An exposed β-sheet poses an awkward chemical problem: a binder must cover its nonpolar side chains while giving the charges and backbone groups among them partners as good as water. The target here was a DUF2442 domain-containing protein from Desulfosporosinus, and the binder was an antibody Fv placed against its strands and neighboring loops.

Target sequence: MIPPKVKEVVATNDYSLIVTFDNAVIKQYNMQNMIQHPRFLSLKNKALFMTVKVEMGGYGVSWDSEIDLSENELWTQGIEM

Starting Fv: VH: QVQLVQSGAEVKKPGSSVKVSCKASGGTFSKLIISWVRQAPGQGLEWMGWIGPRVGVSNYAQKFQGRVIITADESSNTAYMELNSLKSEDTAVYYCAKILRRISDGNHLVILNAYDIWGQGTMVTVSS VL: DIVLTQTPLSLPVSLGDQASISCRSSQSLLDSDGNNKLHWYLQKPGQSPKLLIYKASNRFSGVPDRFSGSGSGTDFTLKISRVEAEDLGVYFCSQDMRVFLATFGAGTKLELK

A model of the two together, with the target as the first chain:
Amino acid sequence: MIPPKVKEVVATNDYSLIVTFDNAVIKQYNMQNMIQHPRFLSLKNKALFMTVKVEMGGYGVSWDSEIDLSENELWTQGIEM
Amino acid sequence: QVQLVQSGAEVKKPGSSVKVSCKASGGTFSKLIISWVRQAPGQGLEWMGWIGPRVGVSNYAQKFQGRVIITADESSNTAYMELNSLKSEDTAVYYCAKILRRISDGNHLVILNAYDIWGQGTMVTVSS
Amino acid sequence: DIVLTQTPLSLPVSLGDQASISCRSSQSLLDSDGNNKLHWYLQKPGQSPKLLIYKASNRFSGVPDRFSGSGSGTDFTLKISRVEAEDLGVYFCSQDMRVFLATFGAGTKLELK
Repeated sequence: MIPPKVKEVVATNDYSLIVTFDNAVIKQYNMQNMIQHPRFLSLKNKALFMTVKVEMGGYGVSWDSEIDLSENELWTQGIEM
Repeated sequence: QVQLVQSGAEVKKPGSSVKVSCKASGGTFSKLIISWVRQAPGQGLEWMGWIGPRVGVSNYAQKFQGRVIITADESSNTAYMELNSLKSEDTAVYYCAKILRRISDGNHLVILNAYDIWGQGTMVTVSS
Repeated sequence: DIVLTQTPLSLPVSLGDQASISCRSSQSLLDSDGNNKLHWYLQKPGQSPKLLIYKASNRFSGVPDRFSGSGSGTDFTLKISRVEAEDLGVYFCSQDMRVFLATFGAGTKLELK
């Protein structure tokens, strides 16, 4: 099954992503452990974390060209709300 | 049909806190998304924040960040809104409301937006 | 932040009149899937708000067909074809372009002349 595309993302103050998919499902993706990983370490800067945006075409979310998460990761590992 | 029943009116002094409850019945509490909205006397509606009880995640309007705590207790099907450091301008009716949702194909809950069910409101008066 | 401006703020009517209430948004409320994230509520005196119209034009369950919503993008209208006494109160438009984050217009009071 092809995962739905990301329509909207909202960052929370407690390092969660609230992800709305184009099928109108909403999932919570917890970043607490991910920001300990070297790839995501810069996101401990909360101001940067809050800048998350949807990639063109809805194929994921990003904070810059090097820090992103795919729609598949968000869909399969997110918890439906 | 979901019903939301709120706790009774409160009179508070400046600098104190209030915790308003919102008990849900007639549905599955973990599947609700509950928002809190207030209305000062004779004025419009002001969104405060929300909670998703299944995951326990909440988020707040920037104006209330640091003063509001929104929580949920699944064992009692109750959401709570606590507002700290009360000021006279916090005098208002406080409402809880749920997001309109529908079960889609494949048993996913999808959002249709808007608040379809509101609690009856809780008057909180802050005065000396 | 998205600002909703309602006009008029007060709308005196006689029973049986047609009424029309405007809501204008500072930004487009048309999302990427073609839905207008604009909703209408009625708050009767002493009561909590009740949902009338969601996504600009969809009547919520139990809402009489004399209520209709129209518009797209930034300009929206709620119409009541024949005002009844039970329709009196304050009408609010609301938007939620960001998920769960709502803002509201200041309200339009529908009242008898």

All structures and binding effects described here were computed, and none was tested by experiment. The prefixes H: and L: mark heavy- and light-chain residues, numbered sequentially along each chain; target residues have no prefix.

The first step, L:M97E + L:F100Y, was predicted to impair binding severely. In CDR-L3, L:F100 had rested against I18, I26 and M81, whereas tyrosine lay against V10 instead. Its hydroxyl may have suited that nonpolar patch poorly, although the glutamate, placed where methionine had grazed E8, could also have been repelled. The starting Fv remained the working design.

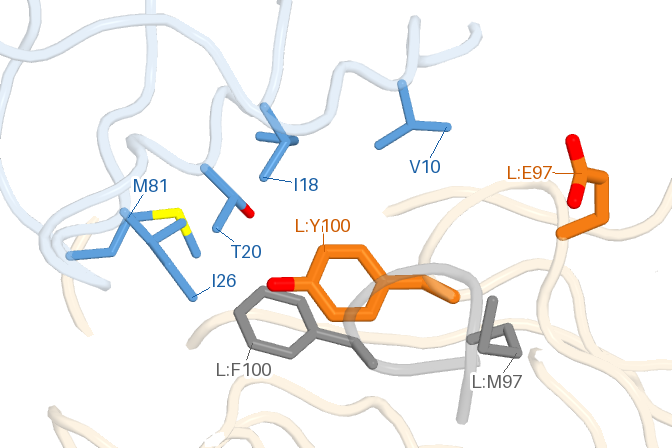
L:F100Y and L:M97E are shown with V10, I18, I26 and M81, with old side chains gray, new ones orange and target residues blue. The close-ups each come from a single predicted structure, whose polar contacts are dashed; some don't hold up in repeat predictions, and the text doesn't count them.

With L:D33S + L:V99A, predicted affinity decreased, and the pair was dropped. Serine gave up the CDR-L1 salt bridge to K7. Alanine kept the hydrogen bond from its backbone to E8 but lost valine's packing against E8 and V10, so either truncation could have been costly.

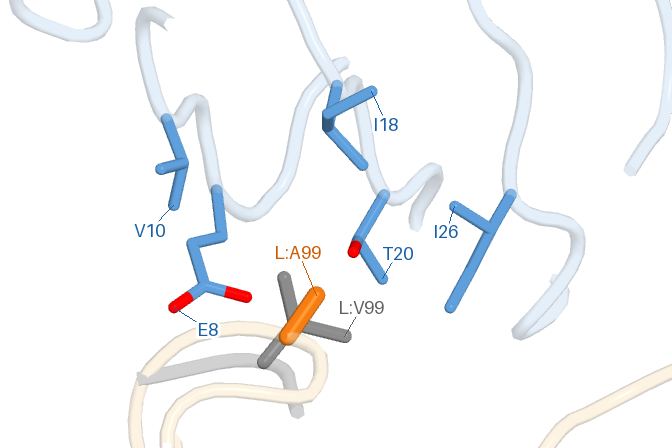
L:V99A is shown with E8, V10 and nearby strand residues.

H:R54T + L:D33Q was predicted to be very harmful and was rejected. In CDR-H2, threonine did not replace arginine's hydrogen bond to the E80 backbone, and nearby H:V57 left I18 and M81. Glutamine touched K7 and hydrogen-bonded to the D22 backbone, but a neutral amide could not preserve the salt bridge.

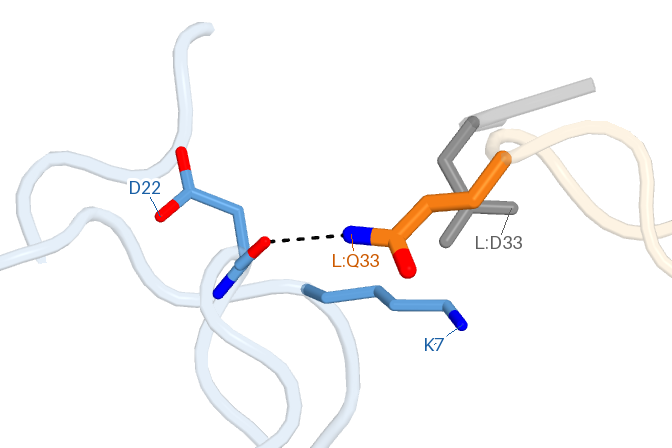
L:D33Q is shown with K7 and D22.

H:N59H + L:D33S underperformed in silico and was also set aside. Histidine lay against T12 as asparagine had, while serine offered K7 a hydrogen bond in place of an ion pair. The missing charge was a plausible cause, though contacts with V25, I26 and M81 were lost too.

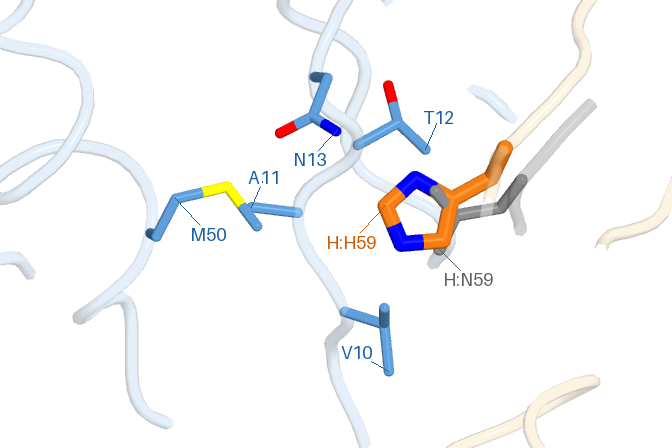
H:N59H is shown with the V10 to N13 segment and M50.

H:R102Y + H:L109K + L:L101Q was predicted to improve binding and gave a new working design. In CDR-H3, position 109 traded a backbone hydrogen bond to E80 for packing against A24, and H:I111 moved from I26 to K7 and A24. L:K37 gained a salt bridge with E8. Neither residue at H:102 made steady contact, and L:Q101 only brushed V10, so the benefit may have come from resettled loops.

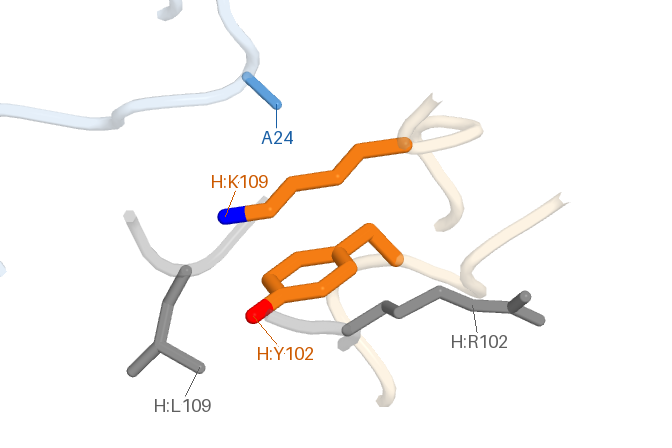
H:L109K and H:R102Y are shown with A24, with the old binder laid onto the new pose.

Predicted affinity increased with H:S58T + H:A114V, and both changes were carried forward. Position 58 skimmed T12 and D14 before and after, and position 114 had no lasting contact, so any effect was probably indirect. H:W50 shifted from M81 to T12, H:R54 met M81, and H:R101 exchanged its hydrogen bond to M81 for packing against I26. L:D31 lost its salt bridge to K7.

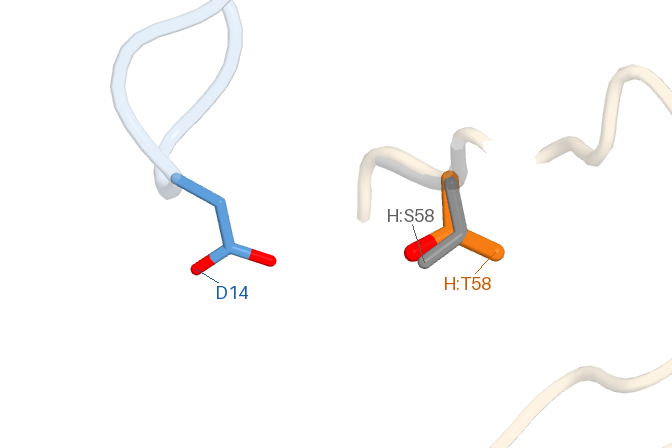
H:S58T is shown with D14.

H:I33V + H:Y102F was predicted to destabilize the complex and was not kept. Both residues at H:33 only grazed M81. H:Y102 had by now settled against A24, a contact that phenylalanine lacked. The hydroxyl may have helped position the ring, but this step could not separate the two changes.

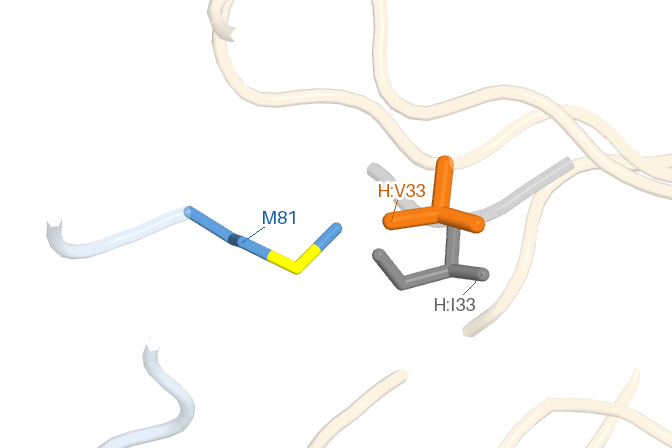
H:I33V is shown with M81.

H:N113P + L:V99P outperformed the working design in silico and was adopted. Both prolines lay against E8, at the expense of asparagine's hydrogen bond to E8 and valine's contact with V10. Meanwhile H:I33 closed against M81, and H:R101 and H:K109 hydrogen-bonded to the backbones of M81 and N23, respectively. Proline restricts backbone rotation, so one or both may have held the CDR3 loops in a favorable shape.

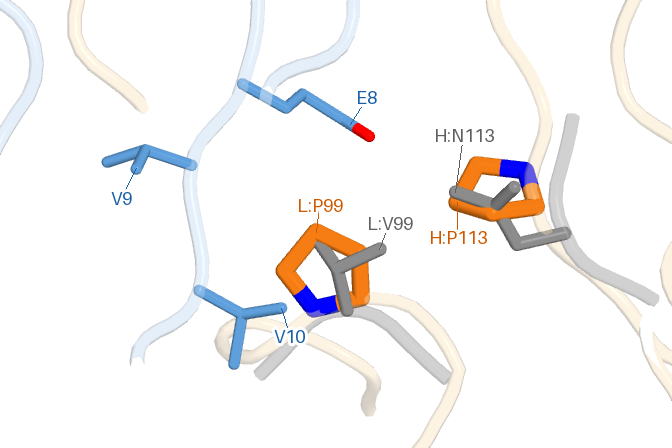
L:V99P and H:N113P are shown with E8, V9 and V10.

H:R101D + H:P113D was predicted to destabilize the complex greatly and was discarded. Arginine had engaged I26 and the M81 backbone, and proline had touched E8. The variant could not be placed reliably, leaving its contacts unknown, but repulsion between the added carboxylates and acidic groups such as E8 was a reasonable suspicion.

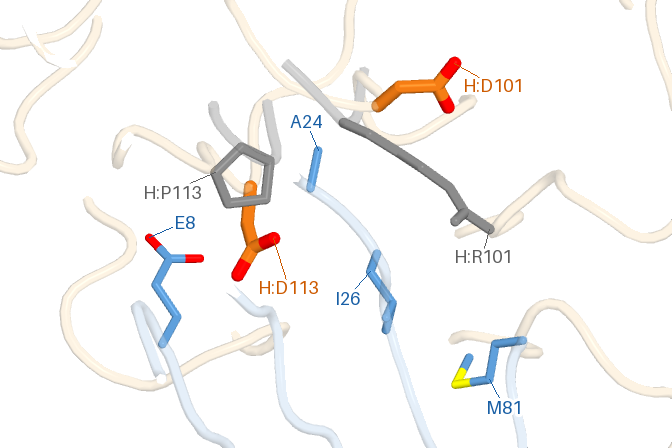
H:R101D and H:P113D are shown with E8, I26 and M81, with the variant laid onto the earlier pose.

After H:K109Q + H:I111H + L:P99W, predicted affinity decreased sharply, so the working design stood. Isoleucine had covered K7, T20 and A24; in a shifted pose, histidine bonded to M81 instead. Position 109 switched from N23 to E80, and tryptophan met I26 where proline had met E8. The larger rings may not have fitted the earlier arrangement.

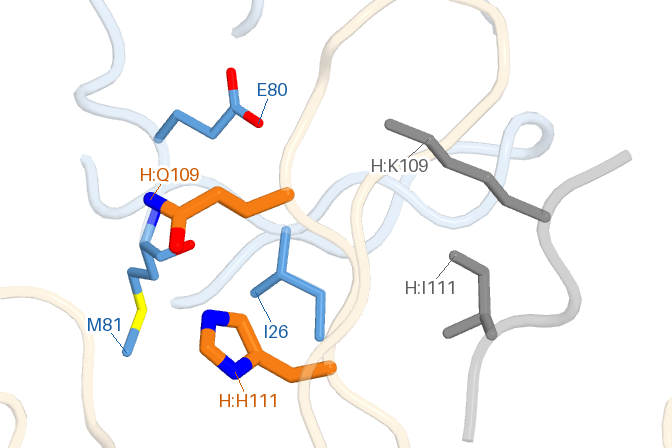
H:I111H and H:K109Q are shown with I26, E80 and M81, with the old binder laid onto the new pose.

H:I111F + L:D33G + L:Q101Y underperformed by a wide margin in silico and was dropped. Phenylalanine kept T20 but exchanged K7 and A24 for E8, glycine removed the salt bridge to K7, and tyrosine lost faint contacts with V10 and A11. Depriving K7 of both nonpolar and charged partners probably contributed.

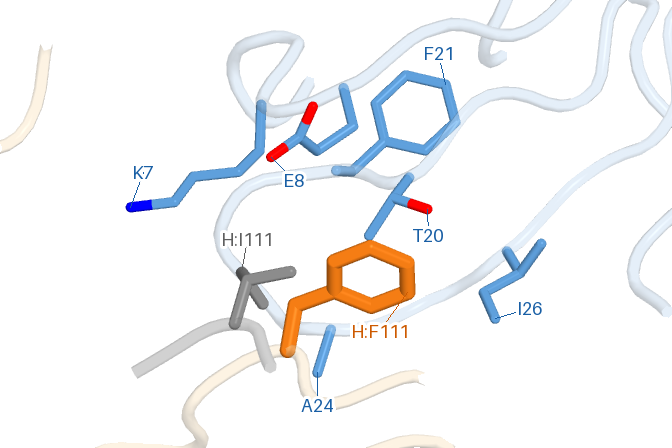
H:I111F is shown with K7, E8, T20 and A24.

H:K31Y + L:P99S + L:F100T was predicted to be strongly harmful and was rejected. No dependable binding geometry emerged. Previously, H:K31 had only brushed E80 and M81, while L:P99 had touched E8 and L:F100 had spanned V10, I18 and I26. A small, polar threonine was unlikely to cover that patch, although the other changes may have shared the blame.

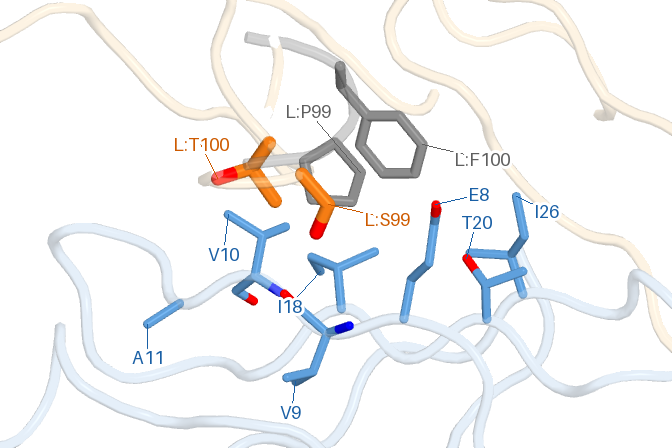
L:P99S and L:F100T are shown with E8, V10, I18 and I26, with the variant laid onto the earlier pose.

H:R54K + H:I111T was predicted to impair binding and was not retained. Lysine stayed against M81 and added a hydrogen bond to the E80 backbone. Threonine kept K7 and T20 but lost A24, and H:K109 released N23. Looser CDR-H3 contact may have outweighed the new bond.

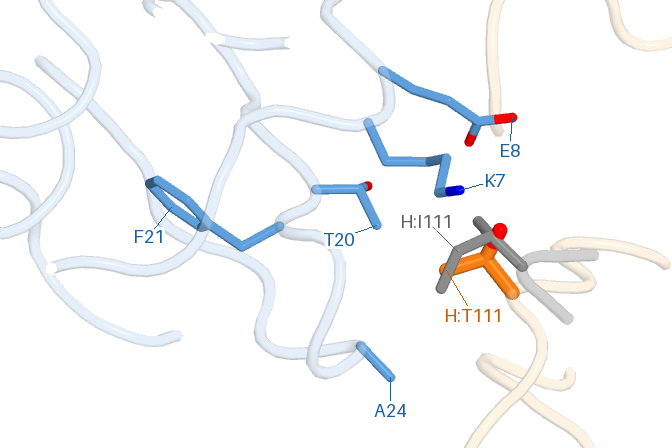
H:I111T is shown with K7, T20 and A24.

Predicted affinity decreased steeply with H:I33V + H:N59D + H:Y102L, leaving the working design unchanged. Valine drew back from M81, and leucine lost tyrosine's contact with A24. Aspartate preserved asparagine's packing against T12 and hydrogen bonds to N13, so its contacts revealed no penalty, though a charge generally costs more to remove from water.

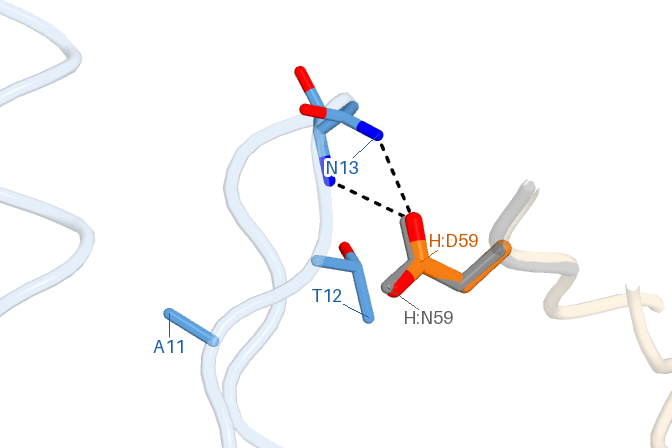
H:N59D is shown with A11, T12 and N13.

H:G52M + H:T58I underperformed in silico and was set aside. Methionine reached I18 and M81, where glycine had scarcely met M81, and isoleucine grazed T12 but no longer D14. However, H:V55 lost I79, H:V57 lost M81, and H:R101 lost its hydrogen bond to M81. The added bulk appeared to displace existing contacts.

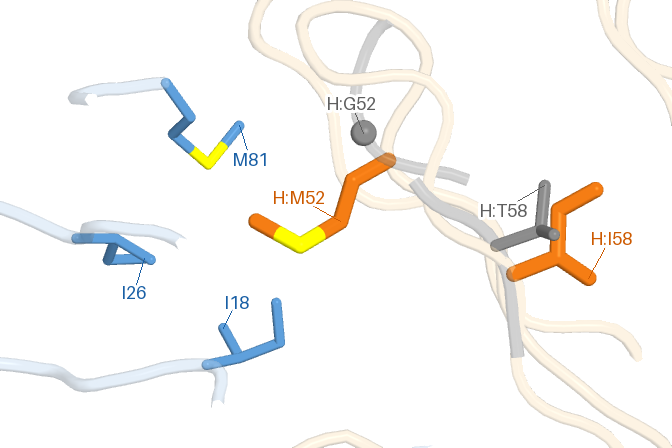
H:G52M and H:T58I are shown with I18, I26 and M81.

The best design overall carried H:S58T + H:R102Y + H:L109K + H:N113P + H:A114V + L:V99P + L:L101Q and was predicted to improve binding greatly over the start.

Final Fv: VH: QVQLVQSGAEVKKPGSSVKVSCKASGGTFSKLIISWVRQAPGQGLEWMGWIGPRVGVTNYAQKFQGRVIITADESSNTAYMELNSLKSEDTAVYYCAKILRYISDGNHKVILPVYDIWGQGTMVTVSS VL: DIVLTQTPLSLPVSLGDQASISCRSSQSLLDSDGNNKLHWYLQKPGQSPKLLIYKASNRFSGVPDRFSGSGSGTDFTLKISRVEAEDLGVYFCSQDMRPFQATFGAGTKLELK

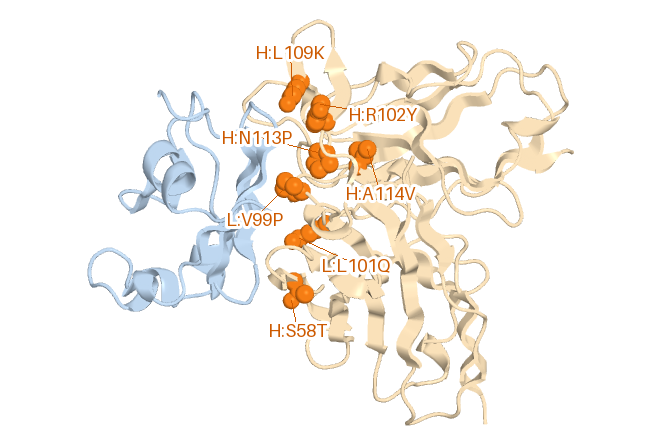
The whole final complex is shown with the target pale blue, the binder pale orange and side chains that differ from the start as orange spheres.

For this target, the predictions favored nonpolar cover across the sheet and C-terminal tail: phenylalanine at L:100 over V10, I18 and I26, with H:I33, H:W50, H:V55 and H:V57 together covering I18, I79 and M81. They also favored isoleucine at H:111 against K7, T20 and A24, tyrosine at H:102 beside A24, and prolines at H:113 and L:99 against E8.

Around this packing, the preferred models paired L:D33 with K7 and L:K37 with E8, offered the basic side chains of H:R101 and H:K109 to the M81 and N23 backbones, and placed the H:N59 amide at N13. They disfavored combinations that neutralized L:D33, put acids at H:101 and H:113, made L:100 more polar, gave H:111 an aromatic or polar side chain, or added bulk at H:52. Since every step combined changes, each preference for a single position remained an inference.